A phenylalanine, the only aromatic residue of the site, sits at the end of a helix in the target, a DUF7740 domain-containing protein from Caudoviricetes. A lysine and an arginine precede it, and the mostly helical surface around it mixes hydrophobic and charged side chains.

Target sequence: MDEKEQLVLEYYDCIMTCELSVAMARKFGEYENKALRSCCKMLGKRIKNDSIRRIIKGVQKANYPVGALAKIRREFDEACG

The starting binder is an antibody Fv: VH: EVQLVQSGAEVKKPGESLKISCKGSGYRFTFGYIGWVRQMPGKGLEWMGIIFPLLDLIRYSPSFQGQVTISADKSITTAYLQWSSLKASDTAMYYCARSKEYKTDGFAYWGQGTLVTVSS VL: DIVMTQTPLSSPVTLGQPASISCRSSQSLLDDYGDNDLSWLQQRPGQPPRLLIYKASNRASGVPDRFSGSGAGTDFTLKISRVEAEDVGVYYCMQYVVARLTFGGGTKVEIK

Folding the sequences together gives this model.
């Protein structure tokens, strides 16, 4: 797997992890934006790529993190589409 | 390949403690939820509780709330089911199960089961 | 908690004939994404359970197309179009719309 494919997979992994956290918070009856901020915080500690980390921090700090995540997912899908 | 390997069969006496384990491999441990399911001899499936290890979210069935403890150790990709004081009525087969990575869709993968026998 | 009720409790079937299993829930299983969070599991004698159907109608990988799921909301059906000897076992519905998961009581399919 080349470096570009690895980077795309790492970014997709971060998006999917965030989406999973929102879905699970919903099932557990927890606040979705709070759960997403917690997820972003944990991911930020593990992500080494500066661009991906910056994007995830942006979701964490957004006024509406779930909306920011949805926007990022749409942009990712369009870029890979 | 995804595998869930449970700890071996246990023979115990009432009042003893027990911790059984479910070690996952072939997937990223935190990217799904893990449940524990009891099956008493000749009976149906009963969910006991689930854990989402990424956020340490846990929910118990009302029948098992306060009766068992569910936990996970992310560093060794292992979920646990624990009793502080076993009863004869805890004699059963215990399964762990989990969702696919990134999915919230039911239990796609199942462990082989751990038979727990509690008798005096 | 969401109560899951299965019928029948036992389904003796002649080889090659259809079987139909019903599952009713006490509350809607429709999630916020428009999916019905209902699974069907198969447990053959002496084996752990196996996922057959998820999201009410999607077959899991490796599941033969003679198994089909249908339904929405609170009423769901698992059908086996032509029962084979290997289909003997107990079938369970399970909801996962909320974290407090619940199973139906099970339906034993057997060859008469």
């Amino acid at each position: 797997m080349d470096e570009k494919e690895q980077l795309v997979l790492e970014y997709y992994d971060c998006i999917m992890t965030c989406e999973l956290s929102v879905a699970m918070a919903r099932k557990f009856g927890e606040y979705e934006n709070k759960a997403l901020r917690s997820c972003c915080k944990m991911l930020g500690k593990r992500i080494k790529n500066d661009s991906i980390r910056r994007i995830i921090k942006g979701v964490q700090k957004a006024n509406y993190p779930v909306g920011a995540l949805a926007k990022i997912r749409r942009e990712f899908d369009e870029a890979c589409g | 390949e995804v595998q869930l390997v449970q700890s071996g069969a246990e023979v115990k006496k009432p009042g003893e403690s027990l911790k059984i384990s479910c070690k996952g491999s072939g997937y990223r441990f935190t990217f799904g939820y893990i449940g524990w399911v009891r099956q008493m001899p000749g009976k149906g499936l009963e969910w006991m509780g689930i854990i989402f290890p990424l956020l340490d979210l846990i929910r118990y069935s009302p029948s098992f709330q306060g009766q068992v403890t569910i936990s996970a150790d992310k560093s060794i990709t292992t979920a646990y089911l624990q009793w502080s004081s076993l009863k004869a009525s805890d004699t059963a087969m215990y399964y762990c199960a989990r969702s696919k990575e990134y999915k919230t869709d039911g239990f796609a993968y199942w462990g082989q089961g751990t038979l727990v026998t509690v008798s005096s | 908690d969401i109560v899951m009720t299965q019928t029948p409790l036992s389904s003796p079937v002649t080889l090659g004939q259809p079987a139909s299993i019903s599952c009713r829930s006490s509350q809607s299983l429709l999630d916020d994404y428009g999916d019905n969070d209902l699974s069907w599991l198969q447990q053959r004698p002496g084996q752990p359970p196996r996922l057959l159907i998820y999201k009410a109608s999607n077959r899991a990988s490796g599941v033969p197309d003679r198994f089909s799921g249908s339904g929405a909301g609170t009423d769901f059906t698992l059908k086996i179009s032509r029962v084979e000897a290997e289909d003997v076992g107990v079938y369970y519905c399970m909801q996962y719309v909320v974290a407090r998961l619940t199973f139906g009581g099970g339906t034993k399919v057997e060859i008469k």

Heavy- and light-chain residues carry the prefixes H: and L:, and target residues carry none. Numbering runs sequentially along each chain and follows no antibody scheme. Every structure and binding outcome here is computed, and none is measured. Each mutant is built on the running best and compared with it.

## Mutant 1: H:T104W

Applied to the starting binder, H:T104W is predicted to be detrimental to binding. This CDR-H3 threonine lies against M24 and K27, as does the tryptophan, while a backbone hydrogen bond to K27 shifts from L:Y96 to L:V97. The indole finds no new partner and may crowd the lysine. The starting design remains the running best.

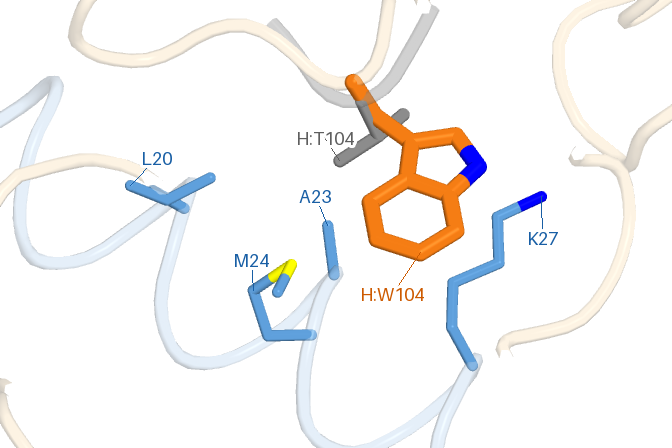
H:T104W beside L20, A23, M24 and K27, with the old side chain in gray, the new one in orange and target residues in blue. The close-ups each come from a single predicted structure, whose polar contacts are dashed; only those that persist from model to model count as bonds in the text.

## Mutant 2: H:F31V+H:T104E

After H:F31V+H:T104E, the binder is expected to bind more tightly. In CDR-H1, the phenylalanine rests on T17, whereas the smaller valine only grazes T17 and L20. H:E104 gives up the contact with M24 and forms a salt bridge with K27, which loses its bridge to L:D37. The lysine thus trades one acidic partner for another, and neither substitution can be credited alone. Both are carried forward.

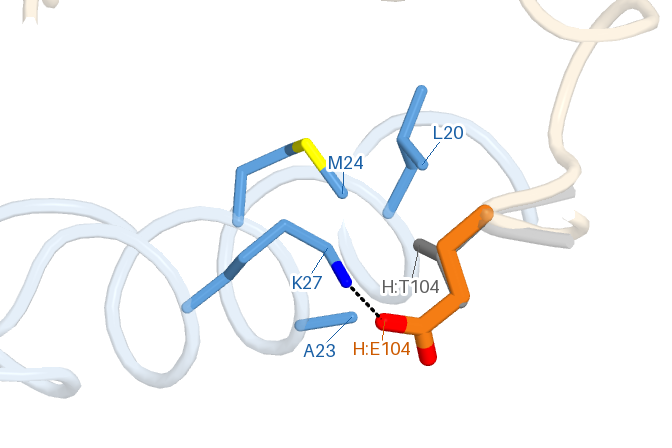
H:T104E with L20, A23, M24 and K27.

## Mutant 3: L:A99P

Modelling of L:A99P indicates impaired binding. The CDR-L3 alanine touches K27 and F28 and makes a backbone-to-backbone hydrogen bond with K27. Proline keeps only the packing against K27, although H:V31 settles onto T17. Proline lacks an amide hydrogen and restricts the backbone, so it may fit this loop poorly against the helix end. It is not retained.

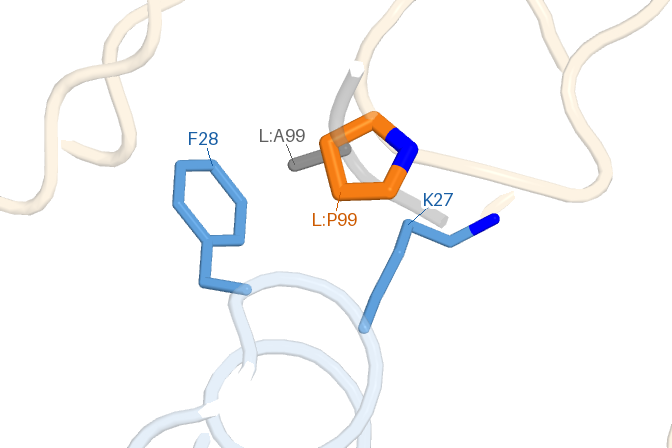
L:A99P with K27 and F28.

## Mutant 4: H:F52D

Checked in silico, H:F52D looks like a large downgrade. The CDR-H2 phenylalanine nestles among L20, S21, M24 and F28, and with aspartate the complex cannot be modelled reliably. A short, charged side chain is presumably a poor replacement on this largely nonpolar patch. The phenylalanine stays.

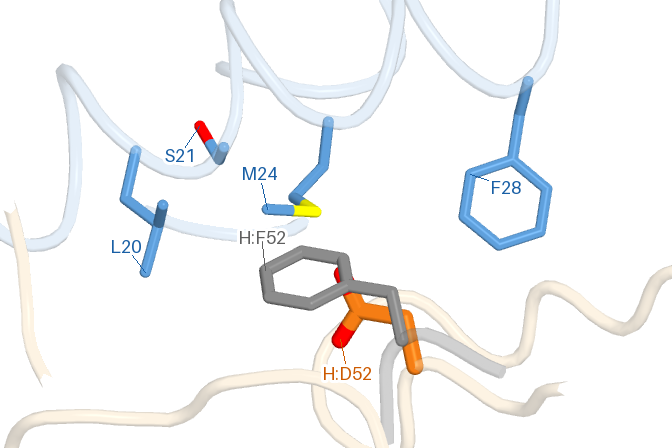
H:F52D with L20, S21, M24 and F28.

## Mutant 5: H:L57K

H:L57K is predicted to weaken binding. Lysine preserves the CDR-H2 leucine's contacts with F28 and E30 and adds a salt bridge to E30. Elsewhere, H:V31 meets T17, and H:E104 and L:Y33 meet A23. These gains do not explain the result, though the cost of desolvating a charge beside F28 might. The running best is unchanged.

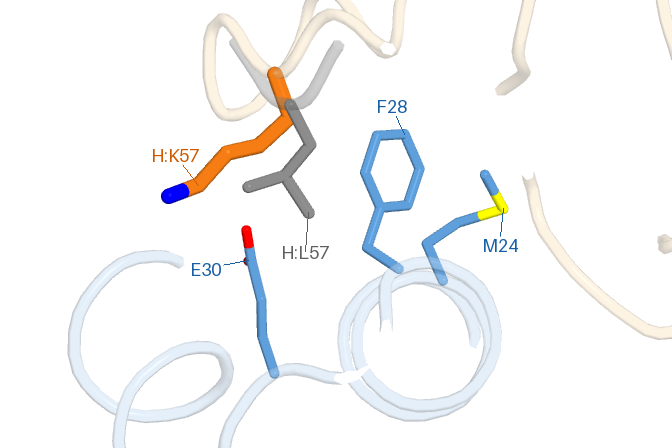
H:L57K with M24, F28 and E30.

## Mutant 6: L:A99V

After L:A99V, the binder is expected to bind about as before. Valine still lies against K27 and F28, but the backbone hydrogen bond to K27 disappears, as does the salt bridge between L:D32 and R26. Loss of that hydrogen bond therefore seems insufficient to explain the earlier proline result. Alanine is kept.

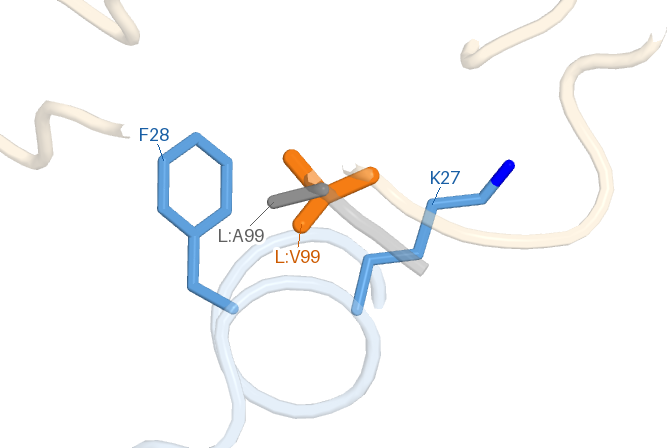
L:A99V with K27 and F28.

## Mutant 7: H:I58M

For H:I58M, the model returns essentially unaltered binding. Isoleucine and methionine alike only brush F28, which suggests that this CDR-H2 side chain is peripheral. New contacts of H:E104 with M24 and of L:Y33 with A23 bring no evident benefit, and the substitution is set aside.

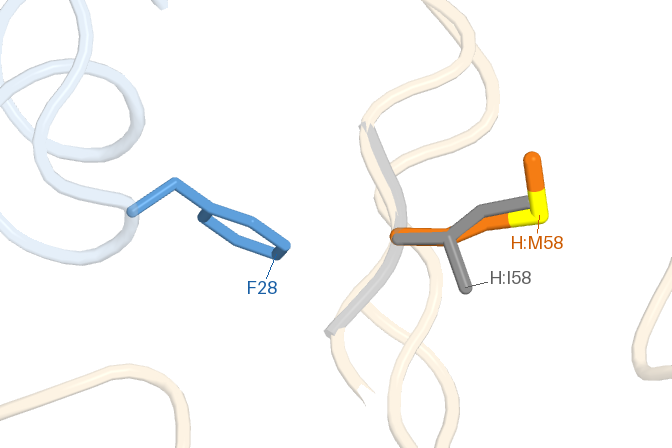
H:I58M with F28.

## Mutant 8: H:R59F

In silico, H:R59F appears to be a severe setback. The CDR-H2 arginine lies against F28, hydrogen-bonds to its backbone and pairs with E30, whereas the mutant has no dependable placement on the target. The lost polar contacts may contribute, but a rigid, bulky ring may simply not fit here. Arginine is retained.

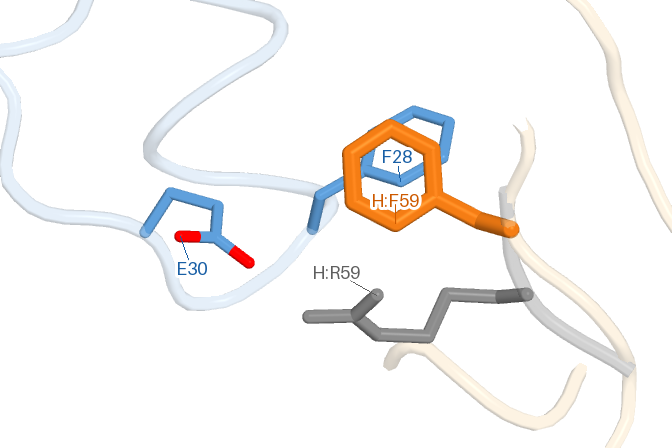
H:R59F, laid onto the earlier design's pose, with F28 and E30.

## Mutant 9: H:I34L

Applied to the running best, H:I34L is predicted to benefit binding. Neither residue makes a persistent target contact from this CDR-H1 position, and the only new contact is between L:Y33 and A23. The contacts offer no direct explanation, although leucine may repack the domain beneath the loop. The substitution is carried forward.

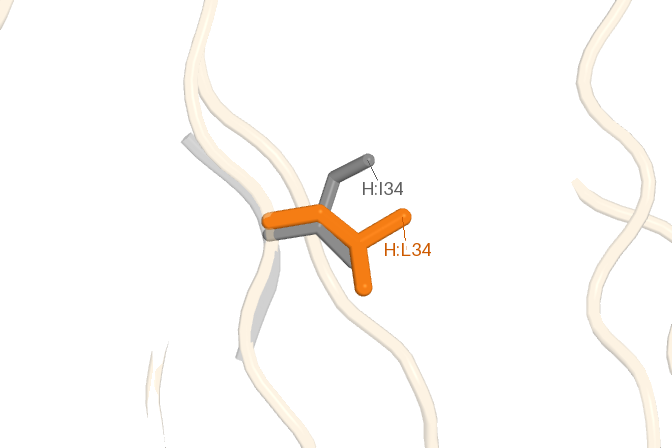
H:I34L, with no target residue near enough to be drawn.

## Mutant 10: H:L55S

After H:L55S, the binder is expected to bind far more loosely. The CDR-H2 leucine covers A35 and S38, and the serine mutant yields no trustworthy complex. Such small target residues probably leave a hollow that leucine fills and a short, polar side chain cannot. Leucine stays.

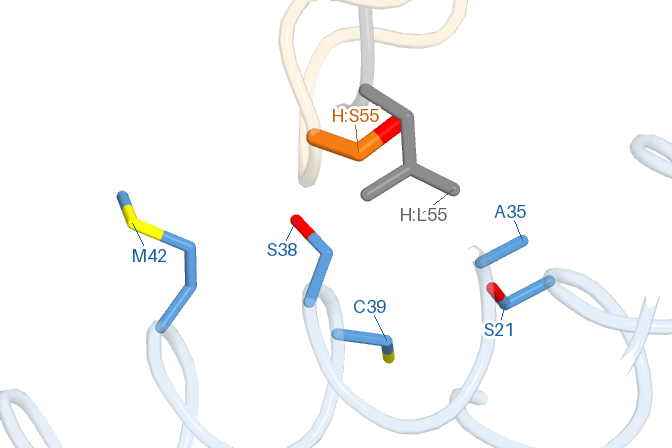
H:L55S with S21, A35, S38, C39 and M42.

## Mutant 11: H:F52W

Modelling of H:F52W indicates greatly impaired binding. Tryptophan keeps S21, M24 and F28, loses L20, and reaches A25 and A35. Meanwhile H:E101 comes near the similarly charged D13, and L:A99 no longer packs against K27. The larger ring seems to shift the interface, so aromatic character alone is apparently not enough. The mutant is discarded.

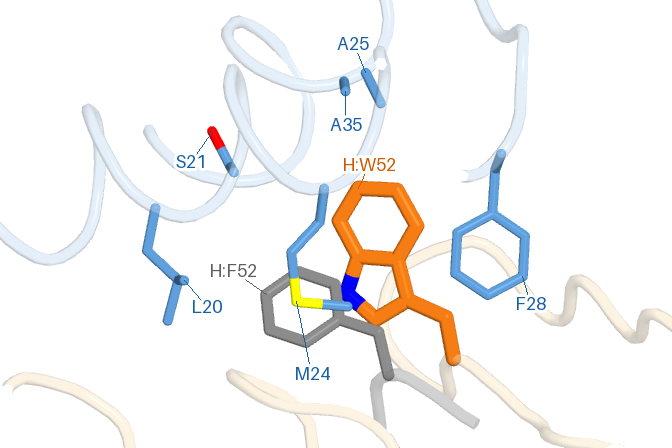
H:F52W with L20, S21, M24, A25, F28 and A35.

## Mutant 12: H:F52D

Checked in silico with H:I34L now present, H:F52D again looks like a large downgrade. The ring that spans L20, S21, M24 and F28 is removed, and no reliable binding mode emerges. Together with the tryptophan result, this suggests that the patch selects for both size and nonpolar character. The running best stands.

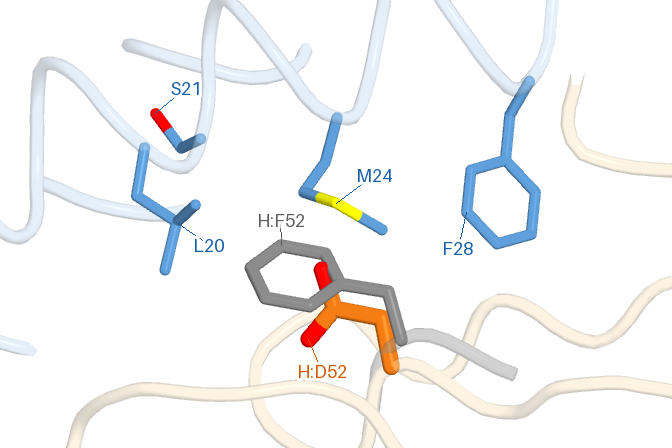
H:F52D with L20, S21, M24 and F28.

## Mutant 13: H:E104T

The reversion H:E104T is predicted to be beneficial. In the current running best, the glutamate touches M24 and no longer shows its salt bridge to K27. Threonine contacts both residues, and H:V31 gains T17. Against this, H:L54 leaves M42, L:A99 stops packing against K27, and L:D32 loses its bridge to R26.

A compact, neutral residue may suit this position better than a carboxylate without a partner. The result hints that H:F31V drove the earlier joint gain, but the intervening H:I34L leaves that uncertain. Threonine is carried forward.

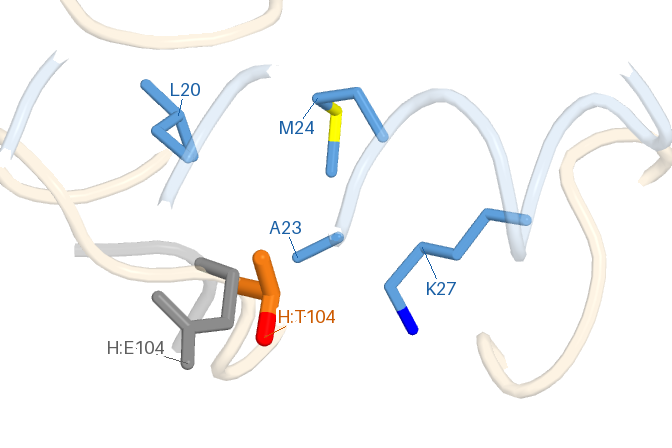
H:E104T with L20, A23, M24 and K27.

## Mutant 14: H:Y33D+H:L55M

After H:Y33D+H:L55M, predicted binding is much weaker. In CDR-H1, aspartate still touches M24 but offers it a charge in place of an aromatic ring. Methionine keeps the leucine's contact with A35 and exchanges S38 and C39 for S21. L:D32 regains its bridge to R26, while H:V31 loses T17 and L:D37 its bridge to K27. Either substitution could disturb the hydrophobic packing, and neither is kept.

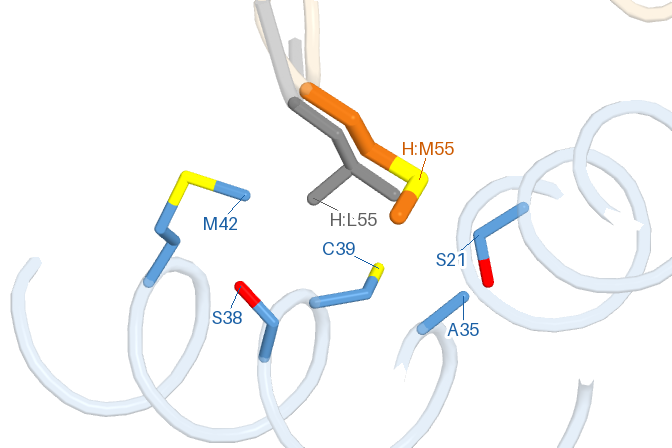
H:L55M with S21, A35, S38, C39 and M42.

## Mutant 15: L:A99P

For L:A99P on this later background, the model returns strongly impaired binding. Alanine touches F28 and bonds to the backbone of K27, whereas proline touches both without the bond. A new backbone hydrogen bond from L:V97 to K27 and renewed contact between H:L54 and M42 do not compensate. Since valine loses the same bond with little effect, proline's conformational constraint is the likelier cause. Alanine remains.

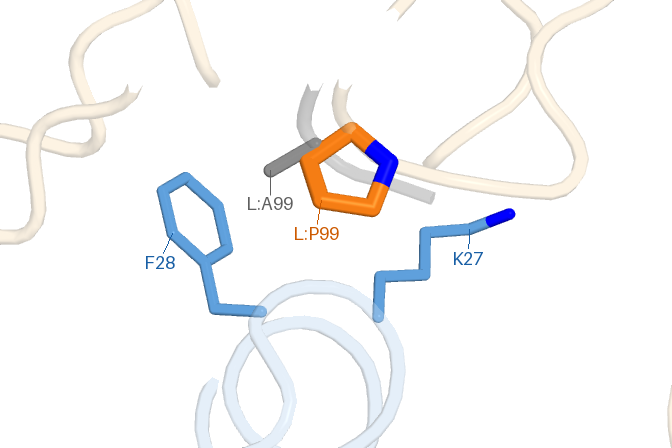
L:A99P with K27 and F28.

## Mutant 16: L:V97L

In silico, L:V97L appears to make little difference. Either side chain only skims K27 from CDR-L3. H:Y33 and L:A99 gain packing against K27, while H:V31 loses T17 and L:D37 its salt bridge to K27. These changes may offset one another, and the substitution is not adopted.

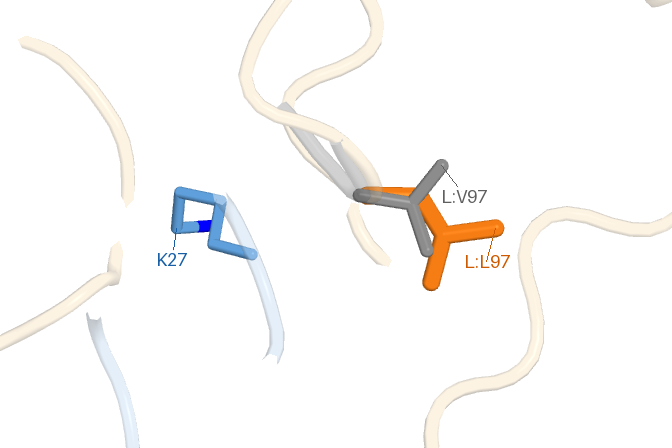
L:V97L with K27.

## Mutant 17: H:R28I+H:R59S

Applied together, H:R28I+H:R59S are predicted to be roughly neutral. In CDR-H1, H:R28 pairs with D13 but also lies near the positive R46. Isoleucine makes no lasting contact, removing attraction and repulsion alike. H:S59 still touches F28 but loses the hydrogen bond to its backbone and the bridge to E30.

Unless the substitutions compensate for each other, these polar contacts seem dispensable, which points to ring bulk as the problem in H:R59F. The running best keeps both arginines.

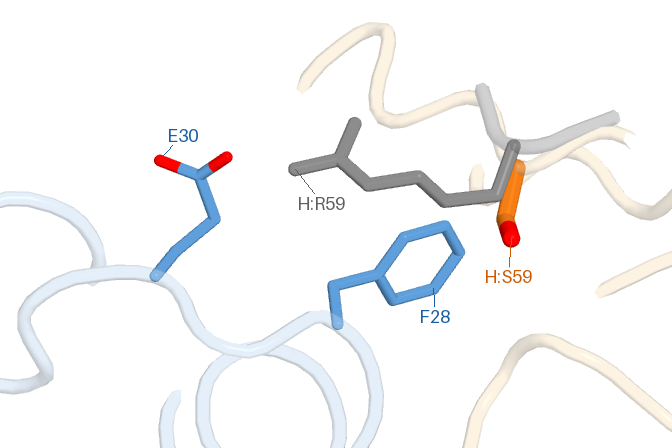
H:R59S with F28 and E30.

## Mutant 18: L:Y96E

After L:Y96E, the binder is expected to bind more tightly. Tyrosine and glutamate make the same backbone hydrogen bond from CDR-L3 to K27, so the contacts do not account for the gain. Added negative charge may complement R26 and K27 at a distance, although no new salt bridge appears. This mutant becomes the running best.

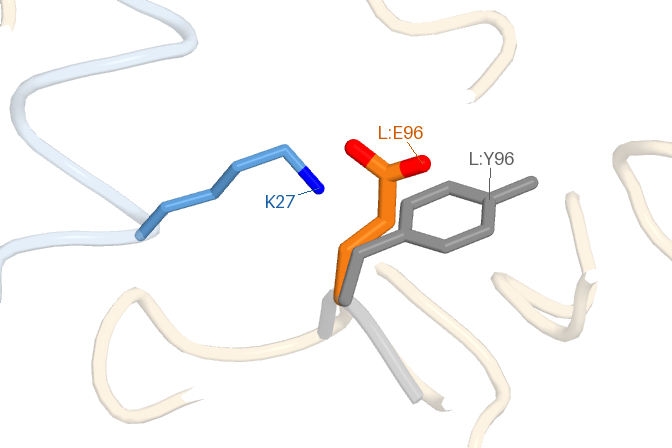
L:Y96E with K27.

## The final design and the preferences of the site

The best design overall carries H:F31V+H:I34L+L:Y96E. It is predicted to bind far better than the starting Fv, and its interface is modelled with confidence.

Final sequence: VH: EVQLVQSGAEVKKPGESLKISCKGSGYRFTVGYLGWVRQMPGKGLEWMGIIFPLLDLIRYSPSFQGQVTISADKSITTAYLQWSSLKASDTAMYYCARSKEYKTDGFAYWGQGTLVTVSS VL: DIVMTQTPLSSPVTLGQPASISCRSSQSLLDDYGDNDLSWLQQRPGQPPRLLIYKASNRASGVPDRFSGSGAGTDFTLKISRVEAEDVGVYYCMQEVVARLTFGGGTKVEIK

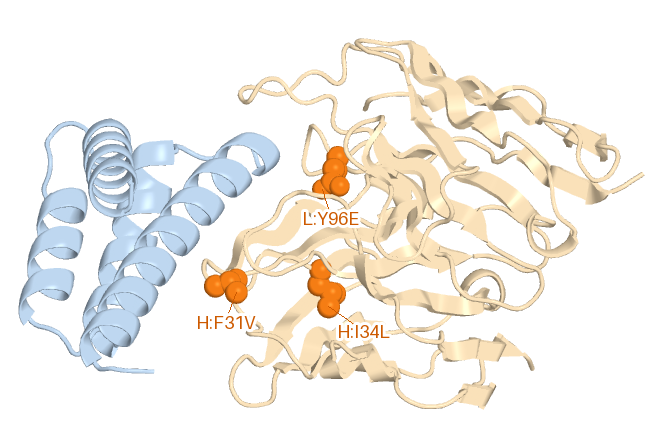
The whole final complex, with the target in pale blue, the binder in pale orange and the side chains that differ from the start as orange spheres.

The predictions favor a closely fitted hydrophobic center built on CDR-H2. Phenylalanine at H:52 covers L20, S21, M24 and F28, and leucine at H:55 covers A35, S38 and C39. H:I50 and H:L57 flank F28, and H:Y33 rests on M24. Around K27, they favor a compact threonine at H:104, a small nonpolar residue such as alanine or valine at L:99, and glutamate at L:96, with L:D37 supplying the salt bridge. Leucine is preferred at H:34 despite making no steady contact, and valine at H:31 is compatible with the gains, though never tested alone.

The predictions disfavor aspartate or tryptophan at H:52, serine at H:55, lysine at H:57, bulky aromatics at H:59 or H:104, proline at L:99, and the pair H:Y33D+H:L55M. Salt bridges are a poor guide at this site, since a mutant can gain one and fare worse, or lose some and fare the same. What the modelled target rewards most consistently is nonpolar side chains of matching size on the surface around M24 and F28.